# Side-chain chemistry at the interface of a minibinder and a polyketide cyclase

The binding site on this polyketide cyclase from Devosia poses a problem of mixed chemistry. Aromatic and aliphatic side chains lie among charged residues and exposed backbone, so a binder must cover nonpolar surface while compensating the polar groups that it takes away from water.

The target sequence is: MLEPHAIETYIDKPVTEVYRFLASPWNYPRWAAINAATFRQIGPLEWAGDTEFGPRIVRFSPPNGEGILDHAVYKAGEEPVMMPLRVTVDGNRTLVTFVFYRRPGMDDEQLASALEWIRTDFTALKSLLEV

The starting 65-residue minibinder is: QDEFDFAKMTLEELEEYSRYIGKLLSAEAYQKNQKKYRKKRKKIIRRAREKNGNKDELEEFFFII

Folding the sequences together gives this model.
Amino acid sequence: MLEPHAIETYIDKPVTEVYRFLASPWNYPRWAAINAATFRQIGPLEWAGDTEFGPRIVRFSPPNGEGILDHAVYKAGEEPVMMPLRVTVDGNRTLVTFVFYRRPGMDDEQLASALEWIRTDFTALKSLLEV
Amino acid sequence: QDEFDFAKMTLEELEEYSRYIGKLLSAEAYQKNQKKYRKKRKKIIRRAREKNGNKDELEEFFFII
């Protein structure tokens, strides 16, 4: 069993607004670390784009009523990596939750770097949505 | 359950929503926000590479969420 790490942020916006923003693949480059100029649809729920680490494919969850924003990120020809992402109601605010699993062989310093990256994405998202 | 009534939107409606949001977000403010956090992300990568010689595991750290 891989060790789970939940990373959360609160966004001072209604859950419907936060969900709609995050569920739209066309918005993904506005908050995620992917090059907007290269981000293009290649299938019904599949998009491709360039990152700091080369090209990636992103497979989005279909629209749903559950607040599920899971997506898979992977290199072409490789196994998808699941990105568990959820939004839930917190009164008049939204709780955004991501679960990162420590990878086999990942030491504490590598884990800390990964969590810092994810928190940076959440800070960017919060800053963008709360203006 | 009523708070999660999103199931009625199609991908076409989500595309239209993204264009609407693009009009509401100032292009300059959006670009400044993106630039700020892109710089922070690059610093994270640089520090991780200085501390860790395993390049393959560095690529695994920097998933897009």

All structures and changes in binding described here come from computation, and none is confirmed by experiment. Each step mutates the best design so far, called the template, and is compared with it. Mutations always refer to the binder.

## 1. Y37K

Y37, in the binder's second helix, rests against target T120, T123, A124 and S127. Y37K can be regarded as a predicted upgrade to binding, and it enters the template.

The lysine hydrogen-bonds to the backbone of target R30 and lies against W31 and A124, while binder S18 gains hydrogen bonds to target N27 and R30. A flexible amine probably reaches backbone that the rigid tyrosine cannot.

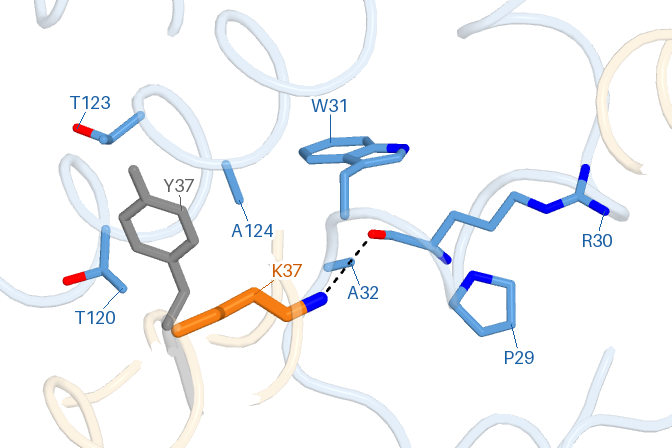
Y37K, with the old side chain in gray, the new one in orange and target residues, including R30, W31 and A124, in blue. In every panel, a dashed line is a polar contact in that particular model; a bond that most other predictions lack is treated as absent in the text.

## 2. I64V

I64V shortens a residue in the binder's C-terminal tail that touches target A33 and T51. With this mutation, the binder is expected to hold the target less avidly, and the template is kept.

Valine retains target A33 and meets Y28 but leaves T51, and binder R41 loses its hydrogen bond to the backbone of target W31. Isoleucine's extra carbon may help to seat the tail.

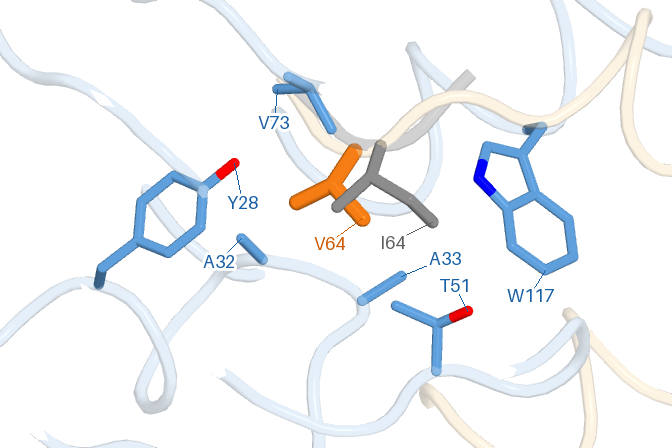
I64V among target Y28, A33, T51 and V73.

## 3. F6I+L25W

F6, in the binder's N-terminal loop, contacts target V15, T16, Y19 and N64 through G67. Binder L25, between the first two helices, only grazes target R30 and L128. In essence, F6I+L25W pushes predicted binding sharply upward, and both mutations are carried forward.

The isoleucine keeps target V15, Y19 and G65. The tryptophan spreads over target F21, R30 and L128 and hydrogen-bonds to the L128 backbone. A broad ring with its own donor plausibly suits this patch, although neither mutation is tested alone.

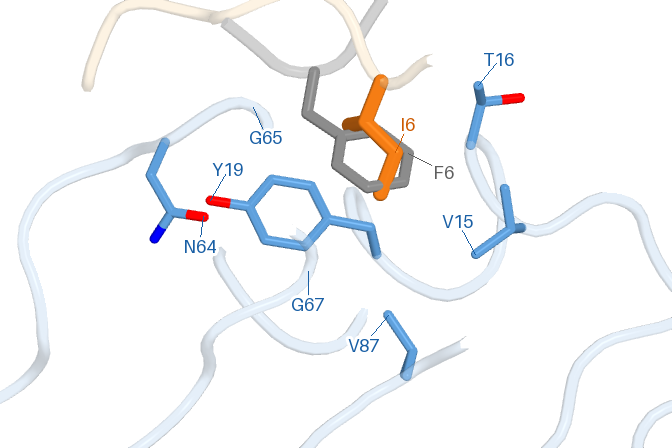
F6I beside target V15, T16, Y19 and G65.

## 4. L14E+I21D

In the binder's first helix, L14 touches target R20, A23, S24 and P63 and forms a backbone hydrogen bond to S24, while binder I21 lies on target F21. Predicted binding after L14E+I21D is greatly reduced, and the pair is discarded.

The glutamate finds no stable partner, the aspartate merely brushes target R30, and binder L11 and E15 also lose contacts. The cost of burying carboxylates probably loosens the helix, but their separate shares are unknown.

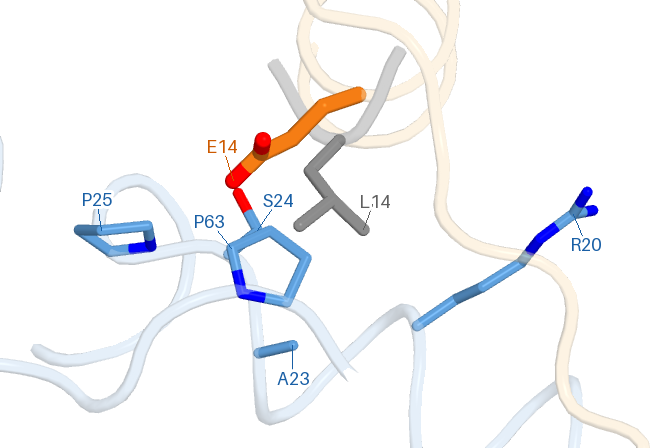
L14E with target R20, A23, S24 and P63.

## 5. R41H

R41, in the binder's second helix, forms a salt bridge with target D121, hydrogen-bonds to the W31 backbone and lies against A33 and W117. With R41H, the computed affinity falls steeply, so arginine stays.

Histidine touches target W117 and T120 and hydrogen-bonds to D121, but the salt bridge and the bond to W31 disappear. Being shorter and mostly neutral, it seems unable to span both polar partners.

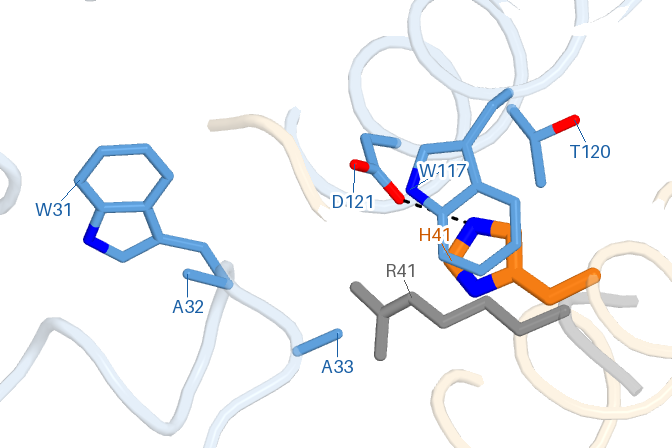
R41H with target W31, W117, T120 and D121.

## 6. S18Y+N52Y

S18, in the binder's first helix, makes a backbone hydrogen bond to target R30, and N52, in its second, lightly touches target Q110. S18Y+N52Y amounts to a large predicted downgrade and is not retained.

The variant cannot be placed on the target with confidence, so no contacts explain the result. A tyrosine might be too bulky for the serine's space, but either mutation could be responsible.

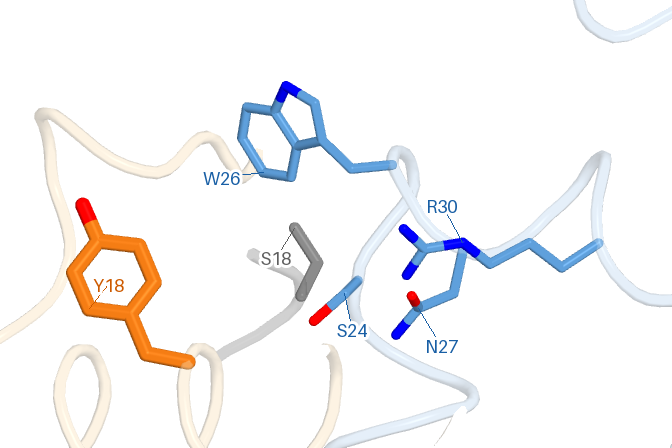
S18Y, with the variant laid onto the earlier design's pose, near target S24, W26, N27 and R30.

## 7. K40R+I64R

K40, in the binder's second helix, contacts target T120 and forms a salt bridge with E116; I64, in its tail, touches target A33, T51 and V73. With K40R+I64R, the modelled binder may well bind less avidly, and the template stands.

Binder R40 keeps only target T120, and binder R64 just skims target V73 and R103. The neighbouring binder F63 leaves target M83 and F100. A charge in largely nonpolar surroundings may displace the tail, though the lost salt bridge could also matter.

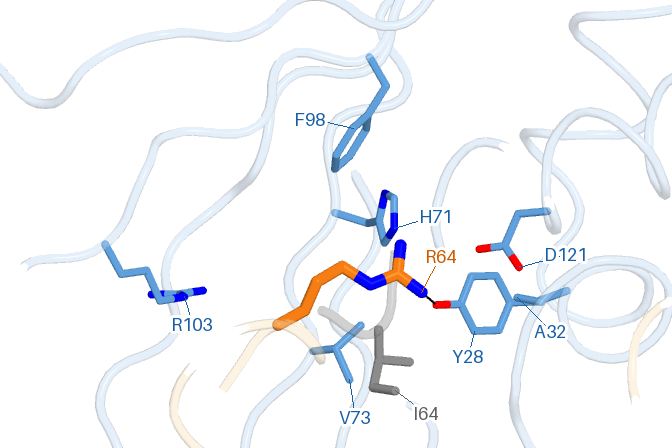
I64R, with the old binder laid onto the new pose, among target Y28, H71, V73 and R103.

## 8. F4E

F4E replaces a ring in the binder's N-terminal loop that lies against target V15, E66, G67 and V89. The mutation moves predicted binding essentially nowhere, and the template keeps phenylalanine.

Glutamate makes no lasting contact, and binder L14 loses target P63. Since the ring's contacts vanish at little cost, they probably contribute less than the structure suggests.

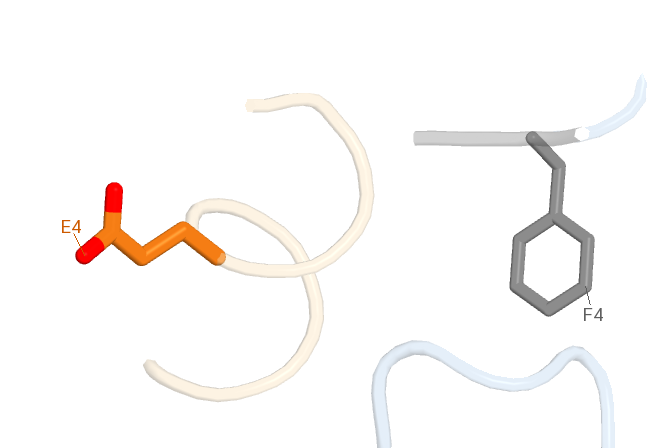
F4E, with the old binder laid onto the new pose and no target residue close enough to be drawn.

## 9. F4R

F4R puts a positive charge in place of the same ring, which contacts target V15, E66, G67 and V89. Binding after F4R is predicted to be about the same, and the mutation is not adopted.

Arginine only brushes target G65. The similar results for opposite charges suggest a permissive position whose side chain can turn toward solvent.

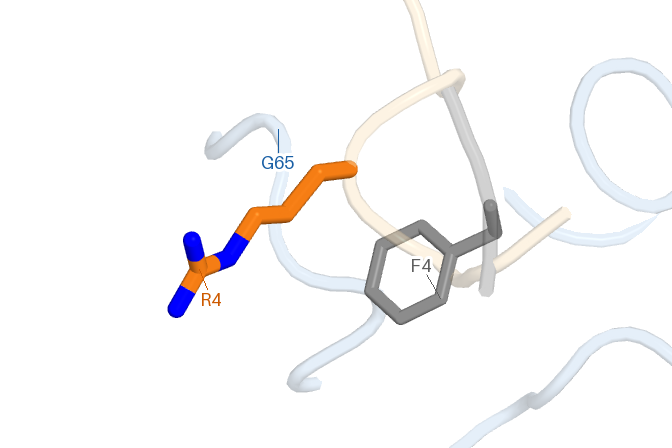
F4R, with the old binder laid onto the new pose, near target G65.

## 10. D5E

D5E lengthens an acidic residue in the binder's N-terminal loop that has no consistent target partner. With D5E, the predicted affinity rises, and the mutation joins the template.

The new glutamate lightly touches target V15 and T16, and binder E3 now rests on target P14. The loop may settle differently, but such small changes in contact do not clearly explain the gain.

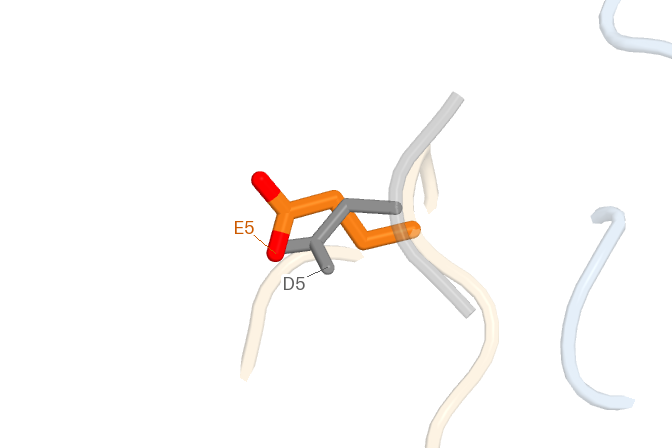
D5E, with no target residue near enough to be drawn.

## 11. F63D

F63, in the binder's tail, sits against target M83, F100 and R103 and makes a backbone hydrogen bond to W117. F63D is best read as a downgrade to computed binding and is set aside.

Aspartate instead contacts target V73 and forms a salt bridge with R56, while binder N33 and K37 lose hydrogen bonds. The new ion pair apparently does not repay the loss of aromatic packing.

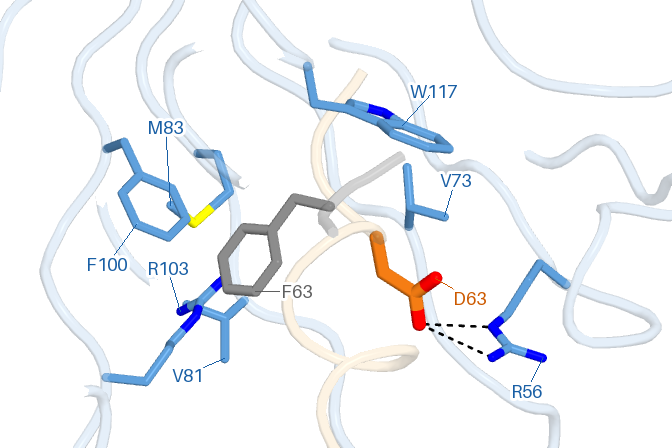
F63D among target R56, V73, M83, F100 and R103.

## 12. E15Q+R41M

E15, in the binder's first helix, lies on target W26, while binder R41 links target D121 to the W31 backbone and touches A33 and W117. With E15Q+R41M, the binder is expected to bind far less avidly, and neither mutation is kept.

No reliable arrangement of the complex emerges, so the new contacts are unknown. Methionine lacks arginine's charge and hydrogen-bond donors, which is a plausible cause given step 5, but E15Q may contribute.

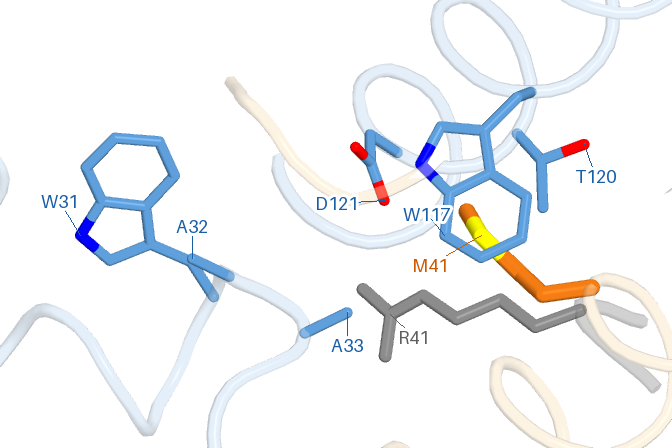
R41M with target W31, A33, W117 and D121.

## 13. I44M

I44, in the binder's second helix, is set against target E116 and W117. In effect, I44M drives predicted binding strongly downward, so isoleucine remains.

Methionine keeps only target W117. Further away, binder W25 loses its hydrogen bond to target L128, and binder N33 loses those to target A124 and S127, although binder F4 and L11 gain contacts. The branched isoleucine may position the helix better than a flexible chain of similar hydrophobicity.

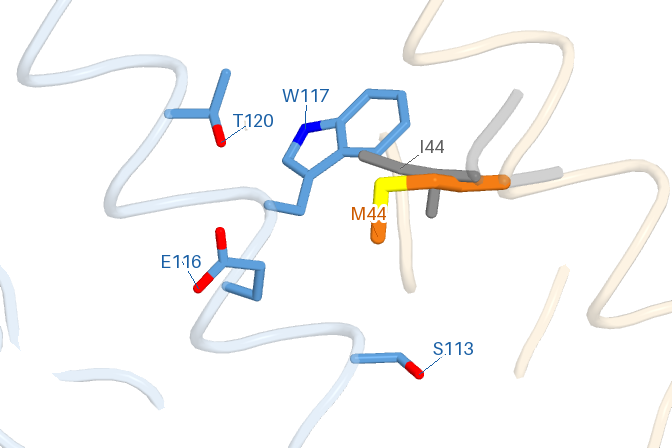
I44M beside target S113, E116, W117 and T120.

## 14. A7L+L11V

A7, in the binder's N-terminal loop, grazes target T16, and L11, in its first helix, contacts target L45 and P63. Modelled binding after A7L+L11V is reduced, leaving the template unchanged.

The new leucine reaches target T16 and Y19, but binder I6 loses target V15 and Y19. The valine exchanges the former partners of its position for target W26. Competition between neighbours in the loop, shorter reach from the helix, or both could explain the decline.

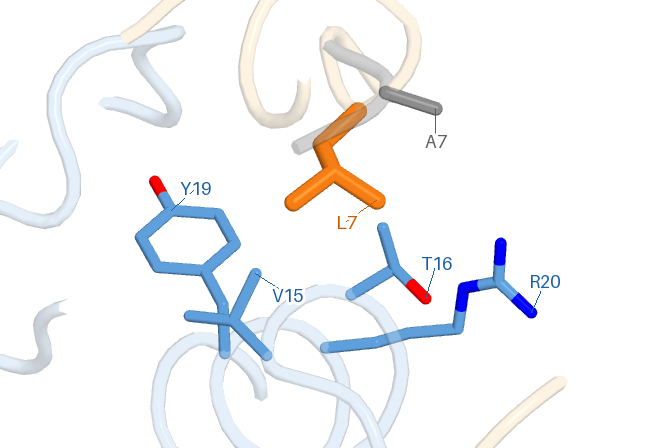
A7L near target V15, T16, Y19 and R20.

## 15. R41H

R41H is now made on the template containing D5E, where the arginine still engages target W31, A33, W117 and D121. With R41H, the predicted affinity falls, though less steeply than in step 5, and arginine is retained.

Histidine again touches target W117 and T120 and hydrogen-bonds to D121, and binder W25, N33 and K37 lose hydrogen bonds. The repetition supports the inference that reach and charge matter here.

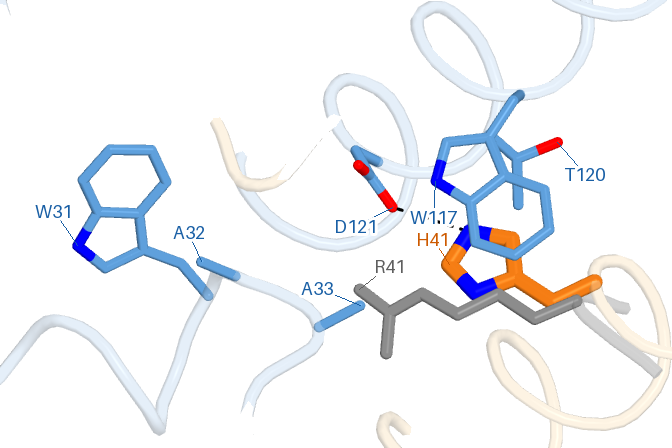
R41H among target W31, A33, W117, T120 and D121.

## 16. K8R+E15L

K8, in the binder's N-terminal loop, contacts target N64, and E15, in its first helix, rests on target W26. K8R+E15L counts as a predicted downgrade and is not carried forward.

Arginine makes only glancing contact with target P63, N64 and G65, while leucine stays on W26. These modest differences neither account well for the loss nor identify which mutation causes it.

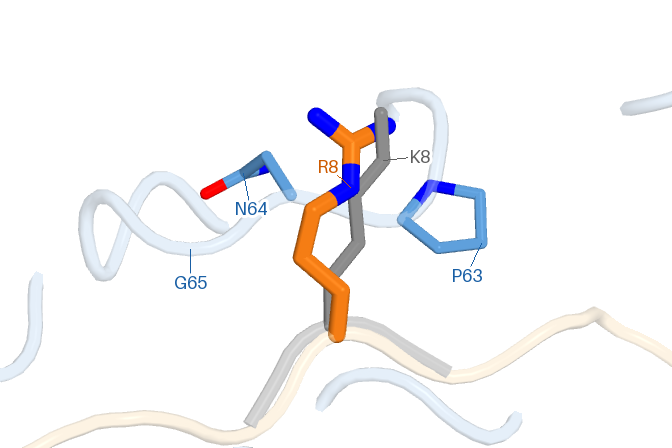
K8R beside target P63, N64 and G65.

## 17. E3M+R41H

E3, near the binder's N-terminus, touches target P14, and binder R41 bonds to target D121 and W31 while lying against A33 and W117. With E3M+R41H, the binder is predicted to bind much less avidly, so the template is kept.

Methionine has no settled partner, and histidine retains only target W117. The loss agrees with both tests of R41H alone, although an added cost from E3M cannot be excluded.

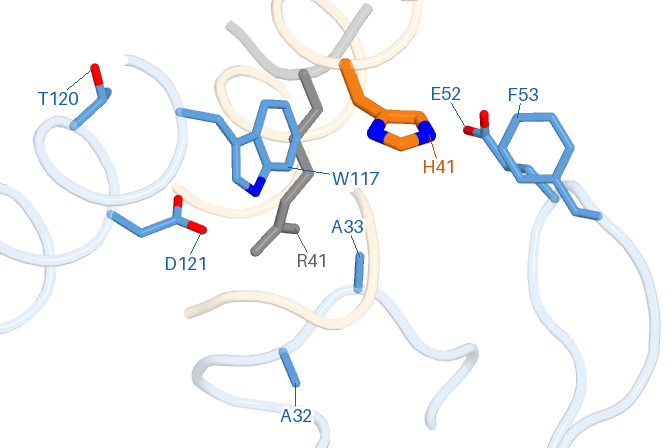
R41H with target A33, E52, F53, W117 and D121.

## The resulting design

The best design carries D5E+F6I+L25W+Y37K. Its interface is modelled with confidence, and it is predicted to bind far better than the starting minibinder.

Its sequence is: QDEFEIAKMTLEELEEYSRYIGKLWSAEAYQKNQKKKRKKRKKIIRRAREKNGNKDELEEFFFII

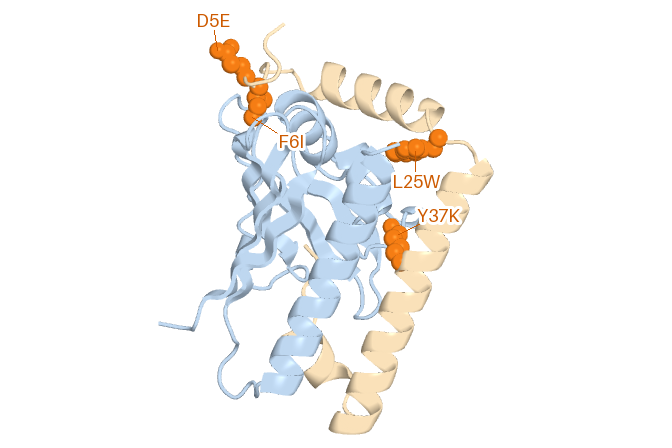
The whole final complex, with the target in pale blue, the binder in pale orange and the side chains that differ from the start as orange spheres.

## What the target asks of a binder

In the binder's second helix, the predictions favour long cationic side chains that reach the target's backbone: lysine at position 37, and arginine at 41, which also pairs with target D121. Beside them, isoleucine is preferred to methionine at binder position 44, against target W117.

On either side, the predictions favour hydrophobic packing. In the binder's tail, this means phenylalanine at 63 and isoleucine at 64. Toward its other end, it means isoleucine at 6, leucines at 11 and 14, isoleucine at 21 and tryptophan at 25, although this evidence comes entirely from paired mutations. Binder position 4 accepts either charge, and glutamate is preferred to aspartate at 5 for unclear reasons.

The predictions argue against placing charges at the hydrophobic contacts of the first helix or tail, replacing binder R41 with histidine, and introducing tyrosines at binder positions 18 and 52 together. They also call for caution with conservative exchanges at binder positions 44 and 64, where the target appears to select for shape as well as hydrophobicity.